# Nanobody variants against a BMC circularly permuted domain protein

The target was a BMC circularly permuted domain-containing protein from the Terrabacteria group.

Target sequence: MECRIIKSPGEGTLAILNRRKGSGPRAELDAPDAIGLVQGKLIEMVCAADIAEKAVGVTVEDIRGSCPQNMIMLAIFGDTASVLAAIEEIKRREKNKEW

Starting nanobody, numbered sequentially: QVQLVETGGGLVQPGGSLRLSCTASGFISRFDIMRWVRQAPGKGLEWLSGINRDGTITTYADSVKGRFTISRDNAKNTLYLQMNSLQPDDTAVYFCAALEVPGVVDLTNPDKYYYWGQGTQVTVSS

The predicted pose of the binder on its target:
């Protein structure tokens, strides 16, 4: 499962993600400190979403592609340390098959 | 190039305390997260604790929660691990690890992107 973190994302980066959020555009006026991106099989991303939602200090959104039924990526918003912690817990559970 | 150096390891009796220190070749304020990790003989790496840049967010593994305290002093350029109530199964090599996020970072294999110190030995025995 591929993971990335973006620190201090630009307005254009946020606009790309906001247009594709499953819950609709985020009404937040201040940019998050960081964005975590997680991409894998749908079952993996759904499990990762549950793990991230239970983490402290982050919010989680599905990112949809041209077919709006399909989640193509998971986005995690928060401060850099909280986003890192969420991604690391996802990767730890993937490695140990605890999901 | 970043170098991390751990100090403060040694031999201690069960129930004792020890404080580990980690210094960097540059300023530790550059790192978005710093961590303590240990490796017991014949075992894999165990991630113990983490602290963010300003110290407002700390994390602990269940195995050490309540006994170990992570802290940092950016003015002294030092990361600390206070270890209390040490037991024989805390015997390990203890490593300092640090991560900087300068923009976009690949976290597919998180351990690969950390800077690591050489480790310091902690031995808990009678």
């Amino acid at each position: 499962m591929e993971c990335r973190i973006i620190k201090s994302p630009g307005e254009g980066t946020l606009a790309i993600l906001n247009r594709r959020k499953g819950s609709g555009p985020r009404a937040e006026l201040d940019a998050p400190d960081a964005i975590g991106l997680v991409q894998g099989k749908l079952i993996e991303m759904v499990c990762a979403a549950d793990i991230a939602e239970k983490a402290v200090g982050v919010t989680v959104e599905d990112i949809r592609g041209s077919c709006p039924q399909n989640m193509i990526m998971l986005a995690i918003f928060g401060d850099t340390a909280s986003v890192l912690a969420a991604i690391e817990e996802i990767k730890r559970r993937e490695k140990n098959k605890e999901w | 190039q970043v170098q991390l150096v751990e100090t403060g390891g040694g031999l201690v009796q069960p129930g004792g305390s020890l404080r580990l220190s980690c210094t960097a070749s540059g300023f530790i304020s550059r790192f978005d997260i710093m961590r303590w990790v240990r490796q017991a003989p014949g075992k894999g790496l165990e991630w113990l604790s983490g602290i963010n840049r300003d110290g407002t967010i700390t994390t602990y593994a269940d195995s050490v929660k309540g006994r170990f305290t992570i802290s940092r002093d950016n003015a002294k350029n030092t990361l600390y691990l206070q270890m209390n109530s040490l037991q024989p199964d805390d015997t390990a090599v203890y490593f300092c690890a640090a991560l900087e996020v300068p923009g976009v970072v690949d976290l597919t294999n998180p351990d690969k992107y950390y800077y690591w110190g050489q480790g310091t030995q902690v031995t808990v025995s009678s």

All structures and binding effects described here were predicted by computation rather than measured.

## 1. I33→Y

I33→Y, in CDR1, was predicted to be tolerated, leaving the starting design as the current lead. Isoleucine had rested against L84 on a target helix, and tyrosine reached target A81 as well. Binder N52 lost its own contact with A81, so the changes may have offset each other.

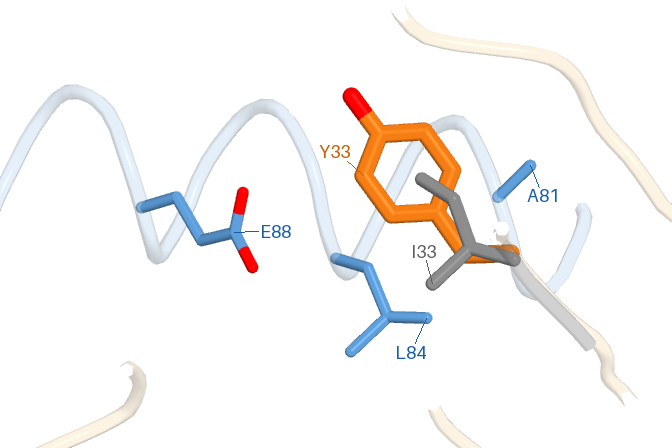
I33→Y, with the old side chain in gray, the new one in orange, and target A81, L84 and E88 in blue. Dashes in these pictures mark polar contacts in a single prediction; only those that persist from model to model count as bonds in the text.

## 2. T108→D

In CDR3, T108→D was predicted to be damaging. Threonine had touched target E2 and hydrogen-bonded with C3, R4 and K91. Aspartate kept the bond to the C3 backbone and formed a salt bridge with R4, but lost the K91 bond and put a negative charge beside E2, which probably repelled it.

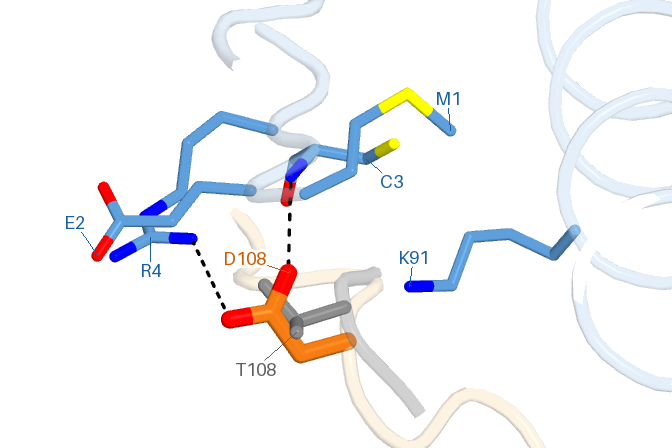
T108→D with target E2, C3, R4 and K91.

## 3. D106→L

The prediction for D106→L, also in CDR3, was damaging. Leucine lay against target E2 and R4 but could not replace the aspartate's salt bridge to R4, and binder T108 lost its bond to the target C3 backbone. Charge pairing seemed more useful here than nonpolar contact.

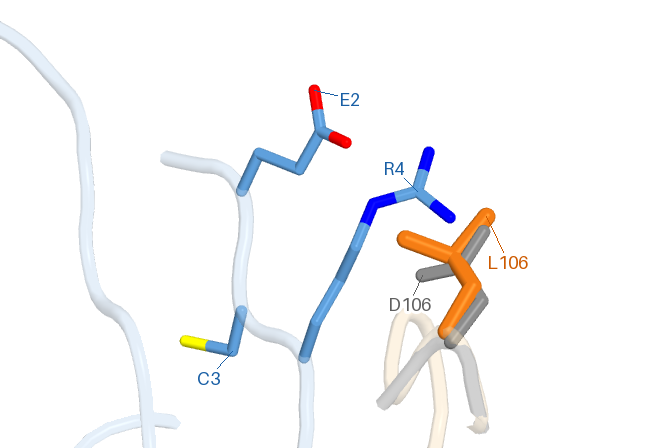
D106→L beside target E2, C3 and R4.

## 4. Y114→P

Y114→P was predicted to be severely damaging. This CDR3 tyrosine had hydrogen-bonded to E88 on the target helix, and the variant could not be placed reliably on the target. Proline removed the hydroxyl and may also have distorted the loop backbone.

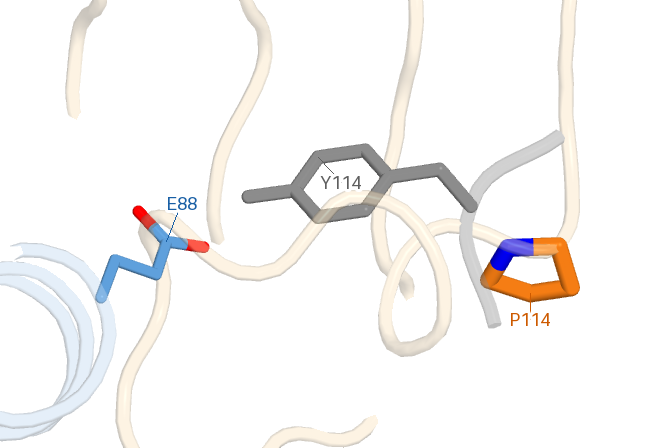
Y114→P superimposed on the earlier design's pose, with target E88.

## 5. V104→M

V104→M was tolerated in the prediction and was not carried forward. Both side chains leaned from CDR3 onto I6 in the target strand, suggesting that valine already supplied the useful hydrophobic contact.

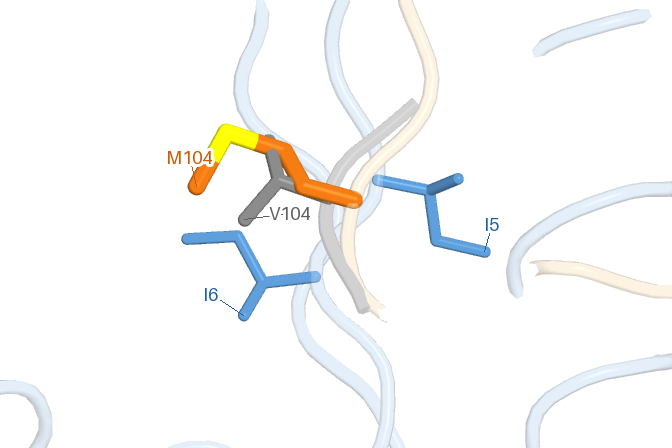
V104→M next to target I5 and I6.

## 6. G103→N

G103→N was computed to be damaging. The main-chain hydrogen bond from this CDR3 position to target K7 survived, but among other shifts, binder V101 lost contact with target I5 and binder T108 lost its bond to target R4. Glycine may have allowed a loop shape that a side chain disfavored.

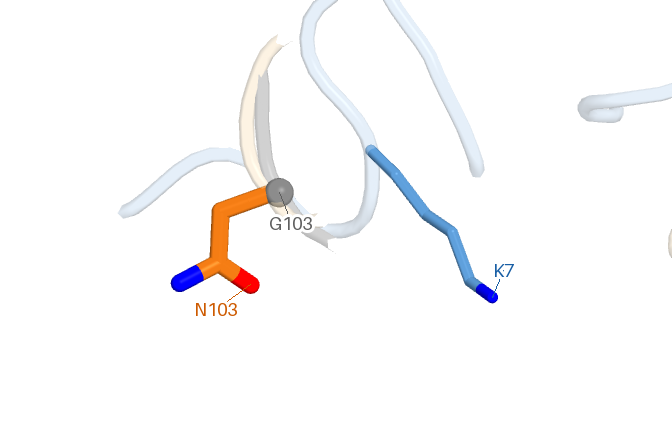
G103→N alongside target K7.

## 7. T108→W

The mutation T108→W was predicted to be damaging. No dependable binding arrangement emerged, so the new contacts could not be read. Tryptophan was plausibly too large for the polar niche that threonine had occupied among target E2, C3, R4 and K91.

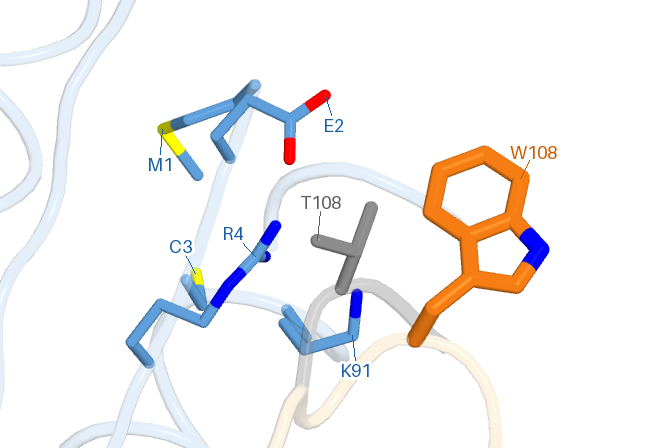
T108→W among target E2, C3, R4 and K91.

## 8. D106→W

D106→W came out as damaging in the prediction. Tryptophan still touched target R4, but the salt bridge was gone, as were binder T108's hydrogen bonds to target C3 and R4. As with leucine, removing the charge appeared to unsettle the neighboring polar contacts too.

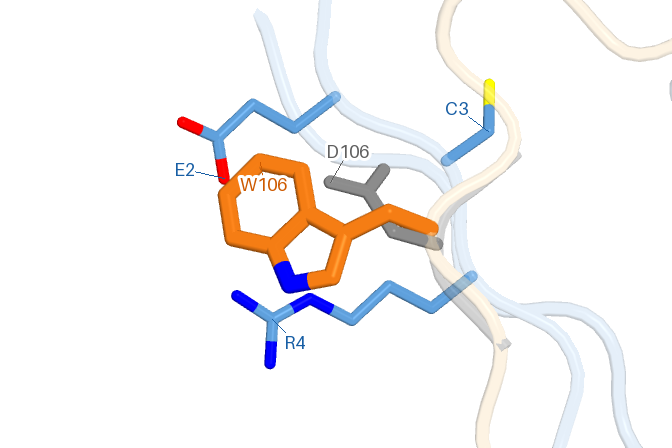
D106→W with target E2, C3 and R4.

## 9. V101→I

V101→I was predicted to be tolerated, and the current lead stayed unchanged. Like valine, isoleucine at this CDR3 position contacted target I5 and K7. Its extra carbon found no new partner, which probably explained the neutral result.

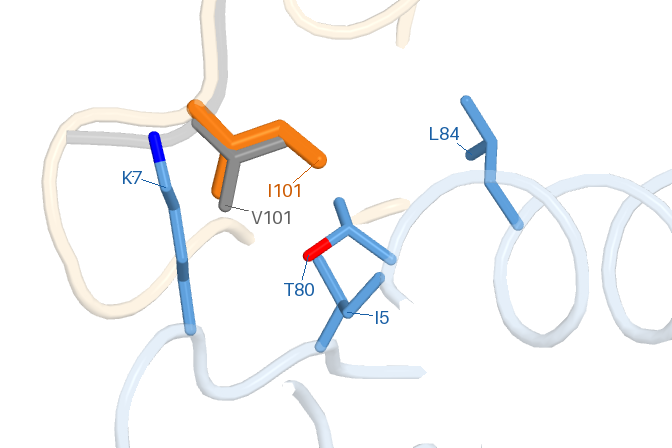
V101→I near target I5, K7, T80 and L84.

## 10. T108→F

A damaging effect was predicted for T108→F. As with tryptophan, the nanobody's placement became uncertain. Phenylalanine had no hydroxyl to reproduce threonine's side-chain hydrogen bonds, and its ring may have crowded the start of the target strand.

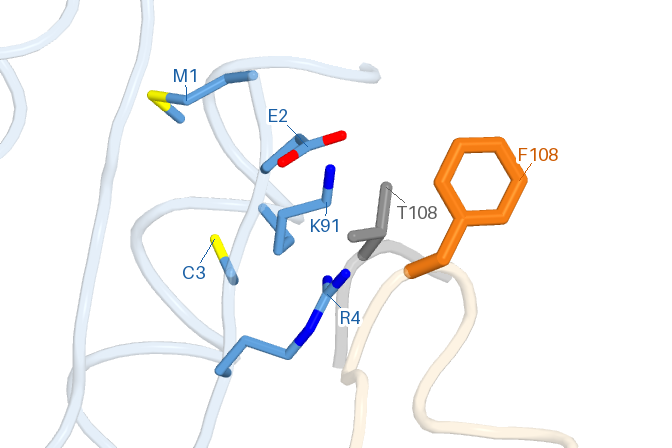
T108→F beside target E2, C3, R4 and K91.

## 11. R35→S

R35→S, in CDR1, was predicted to be severely damaging. Arginine had formed a salt bridge with target E88, which a short, neutral serine could not replace, and the variant gave no trustworthy model of the complex. Together with Y114→P, this pointed to E88 as an anchor on the helix.

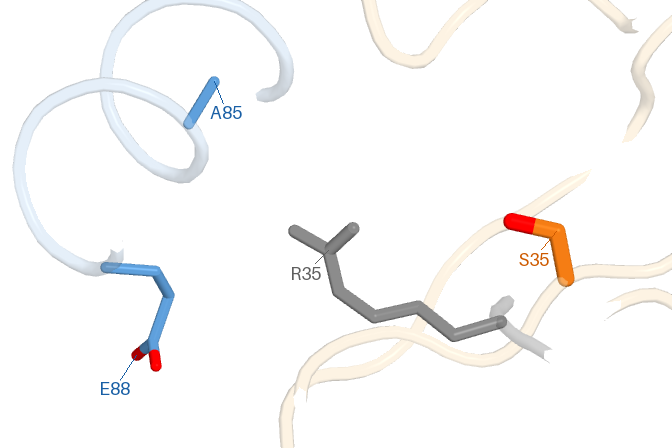
R35→S with target A85 and E88.

## 12. T108→N

T108→N was modelled as damaging. Asparagine hydrogen-bonded to the backbone of target M1 and C3 but gave up threonine's contacts with E2, R4 and K91, while binder P110 also lost touch with K91. Polarity alone was apparently not enough.

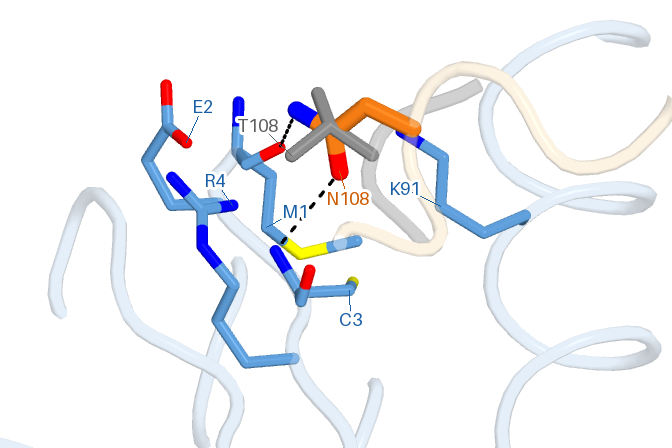
T108→N near target M1, E2, C3, R4 and K91.

## 13. I33→W

I33→W was predicted to be advantageous, and this variant became the current lead. Where isoleucine had touched only target L84, tryptophan spanned A81, L84 and A85, although binder L107 lost its L84 contact. The small alanines probably left room for a broad ring to cover the helix more fully than tyrosine had.

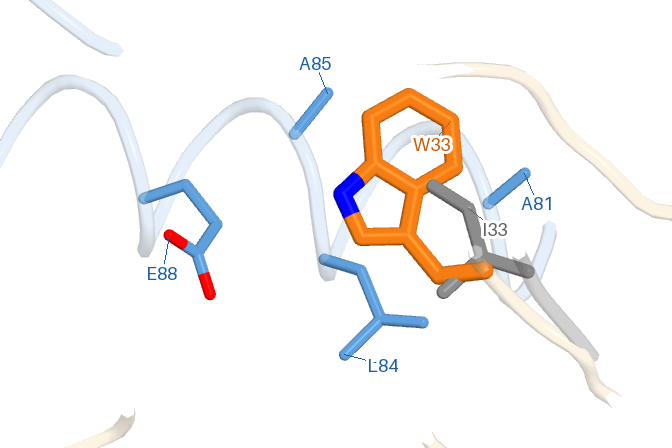
I33→W against target A81, L84, A85 and E88.

## 14. N52→S

Added to the W33 design, N52→S in CDR2 was advantageous in the prediction and was kept. Asparagine had rested on target A81, whereas serine only grazed it, and binder W33 exchanged packing against target L84 for E88. The smaller residue may have given the tryptophan room to settle.

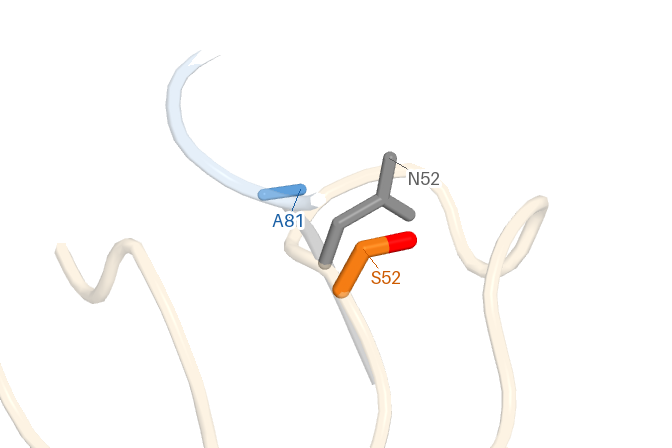
N52→S beside target A81.

## 15. N109→D

N109→D was predicted to be tolerated and was not retained. Neither residue at this CDR3 position made a persistent contact with the target, so the new charge presumably had little to act on. Binder W33 regained contact with target L84 without evident benefit.

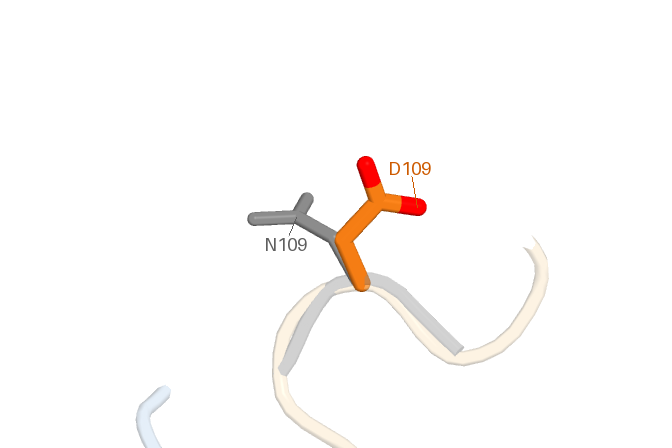
N109→D, with no target residue near enough to show.

## 16. V105→W

For V105→W, the predicted effect was damaging. This CDR3 residue paired with target I5 through its backbone both before and after, and the larger ring gained no contact. Binder W33 lost a hydrogen bond to target E88, but the contacts offered no clear explanation.

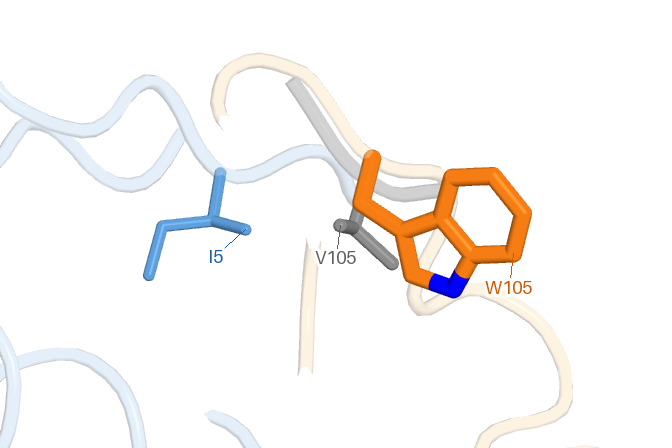
V105→W alongside target I5.

## 17. T108→V

T108→V was predicted to be severely damaging relative to the current lead. Valine kept the contact with target E2 and the main-chain bond to K91 but lost the hydrogen bonds with C3 and R4, and binder D106 now sat near the like-charged E2. Because valine nearly matches threonine in shape, the missing hydroxyl was the likely cause.

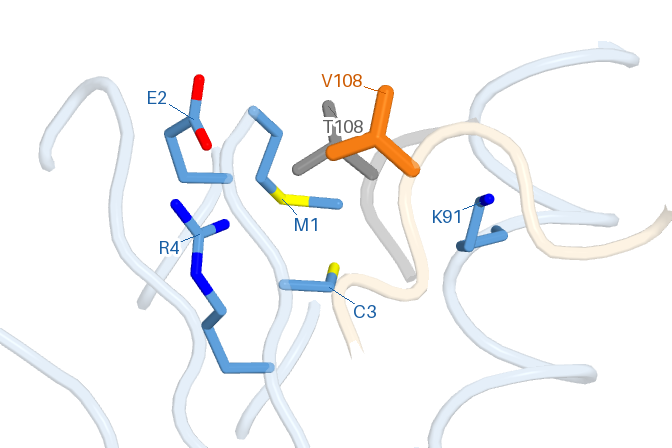
T108→V amid target E2, C3, R4 and K91.

## 18. Y113→K

Y113→K, in CDR3, was predicted to be advantageous and joined W33 and S52 in the current lead. Neither tyrosine nor lysine engaged the target consistently. Binder P110 regained contact with target K91 and binder W33 lost its hydrogen bond to target E88, but the same shifts had accompanied V105→W, so they did not explain the gain.

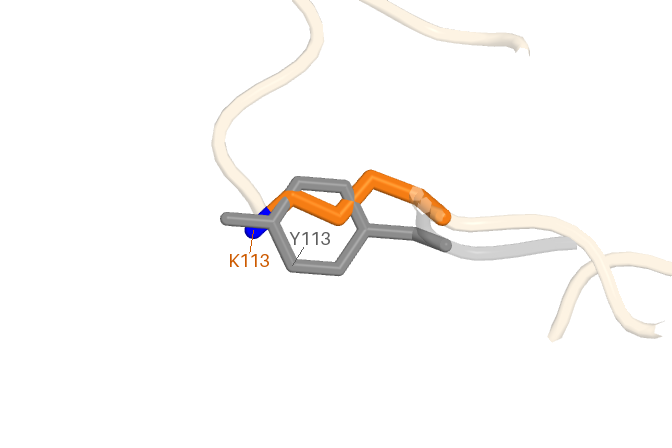
Y113→K, with no target residue close enough to appear.

## 19. G103→L

G103→L was computed to be damaging, so the current lead stood. The backbone bond to target K7 persisted, and binder V101 even added one to K7, leaving no lost contact to blame. Since both asparagine and leucine had fared worse, glycine's backbone freedom probably mattered here.

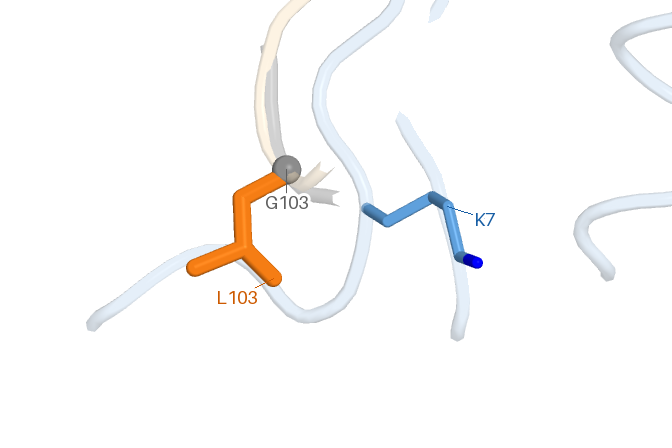
G103→L next to target K7.

## The best design and what the target wants

The best design carried I33→W + N52→S + Y113→K. It was predicted to be far better than the start, with a confidently modelled interface.

Final sequence: QVQLVETGGGLVQPGGSLRLSCTASGFISRFDWMRWVRQAPGKGLEWLSGISRDGTITTYADSVKGRFTISRDNAKNTLYLQMNSLQPDDTAVYFCAALEVPGVVDLTNPDKKYYWGQGTQVTVSS

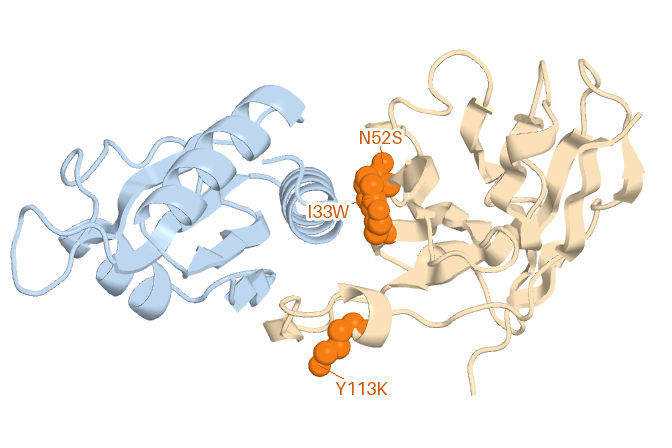
The final complex, with the target in pale blue, the binder in pale orange, and the side chains of W33, S52 and K113 as orange spheres.

Along the target strand, the predictions favored a CDR3 whose G103, V105 and L107 paired backbone to backbone with target K7, I5 and C3. They preferred glycine at binder position 103, aspartate at 106 opposite target R4, and threonine at 108, where every replacement tried was damaging. Binder positions 101 and 104 accepted somewhat larger hydrophobic residues without gain.

On the target helix, they favored binder R35 and Y114 as charged and hydrogen-bonding partners for target E88, a broad tryptophan at 33 over target L84 and A85, and a small serine at 52. Lysine was preferred to tyrosine at binder position 113, perhaps through an indirect effect.

The predictions argued against adding a side chain at 103, a bulky ring at 105 or a hydrophobic residue at 106. They argued most strongly against removing R35 or Y114 from target E88, or trading the hydroxyl of binder T108 for a methyl group.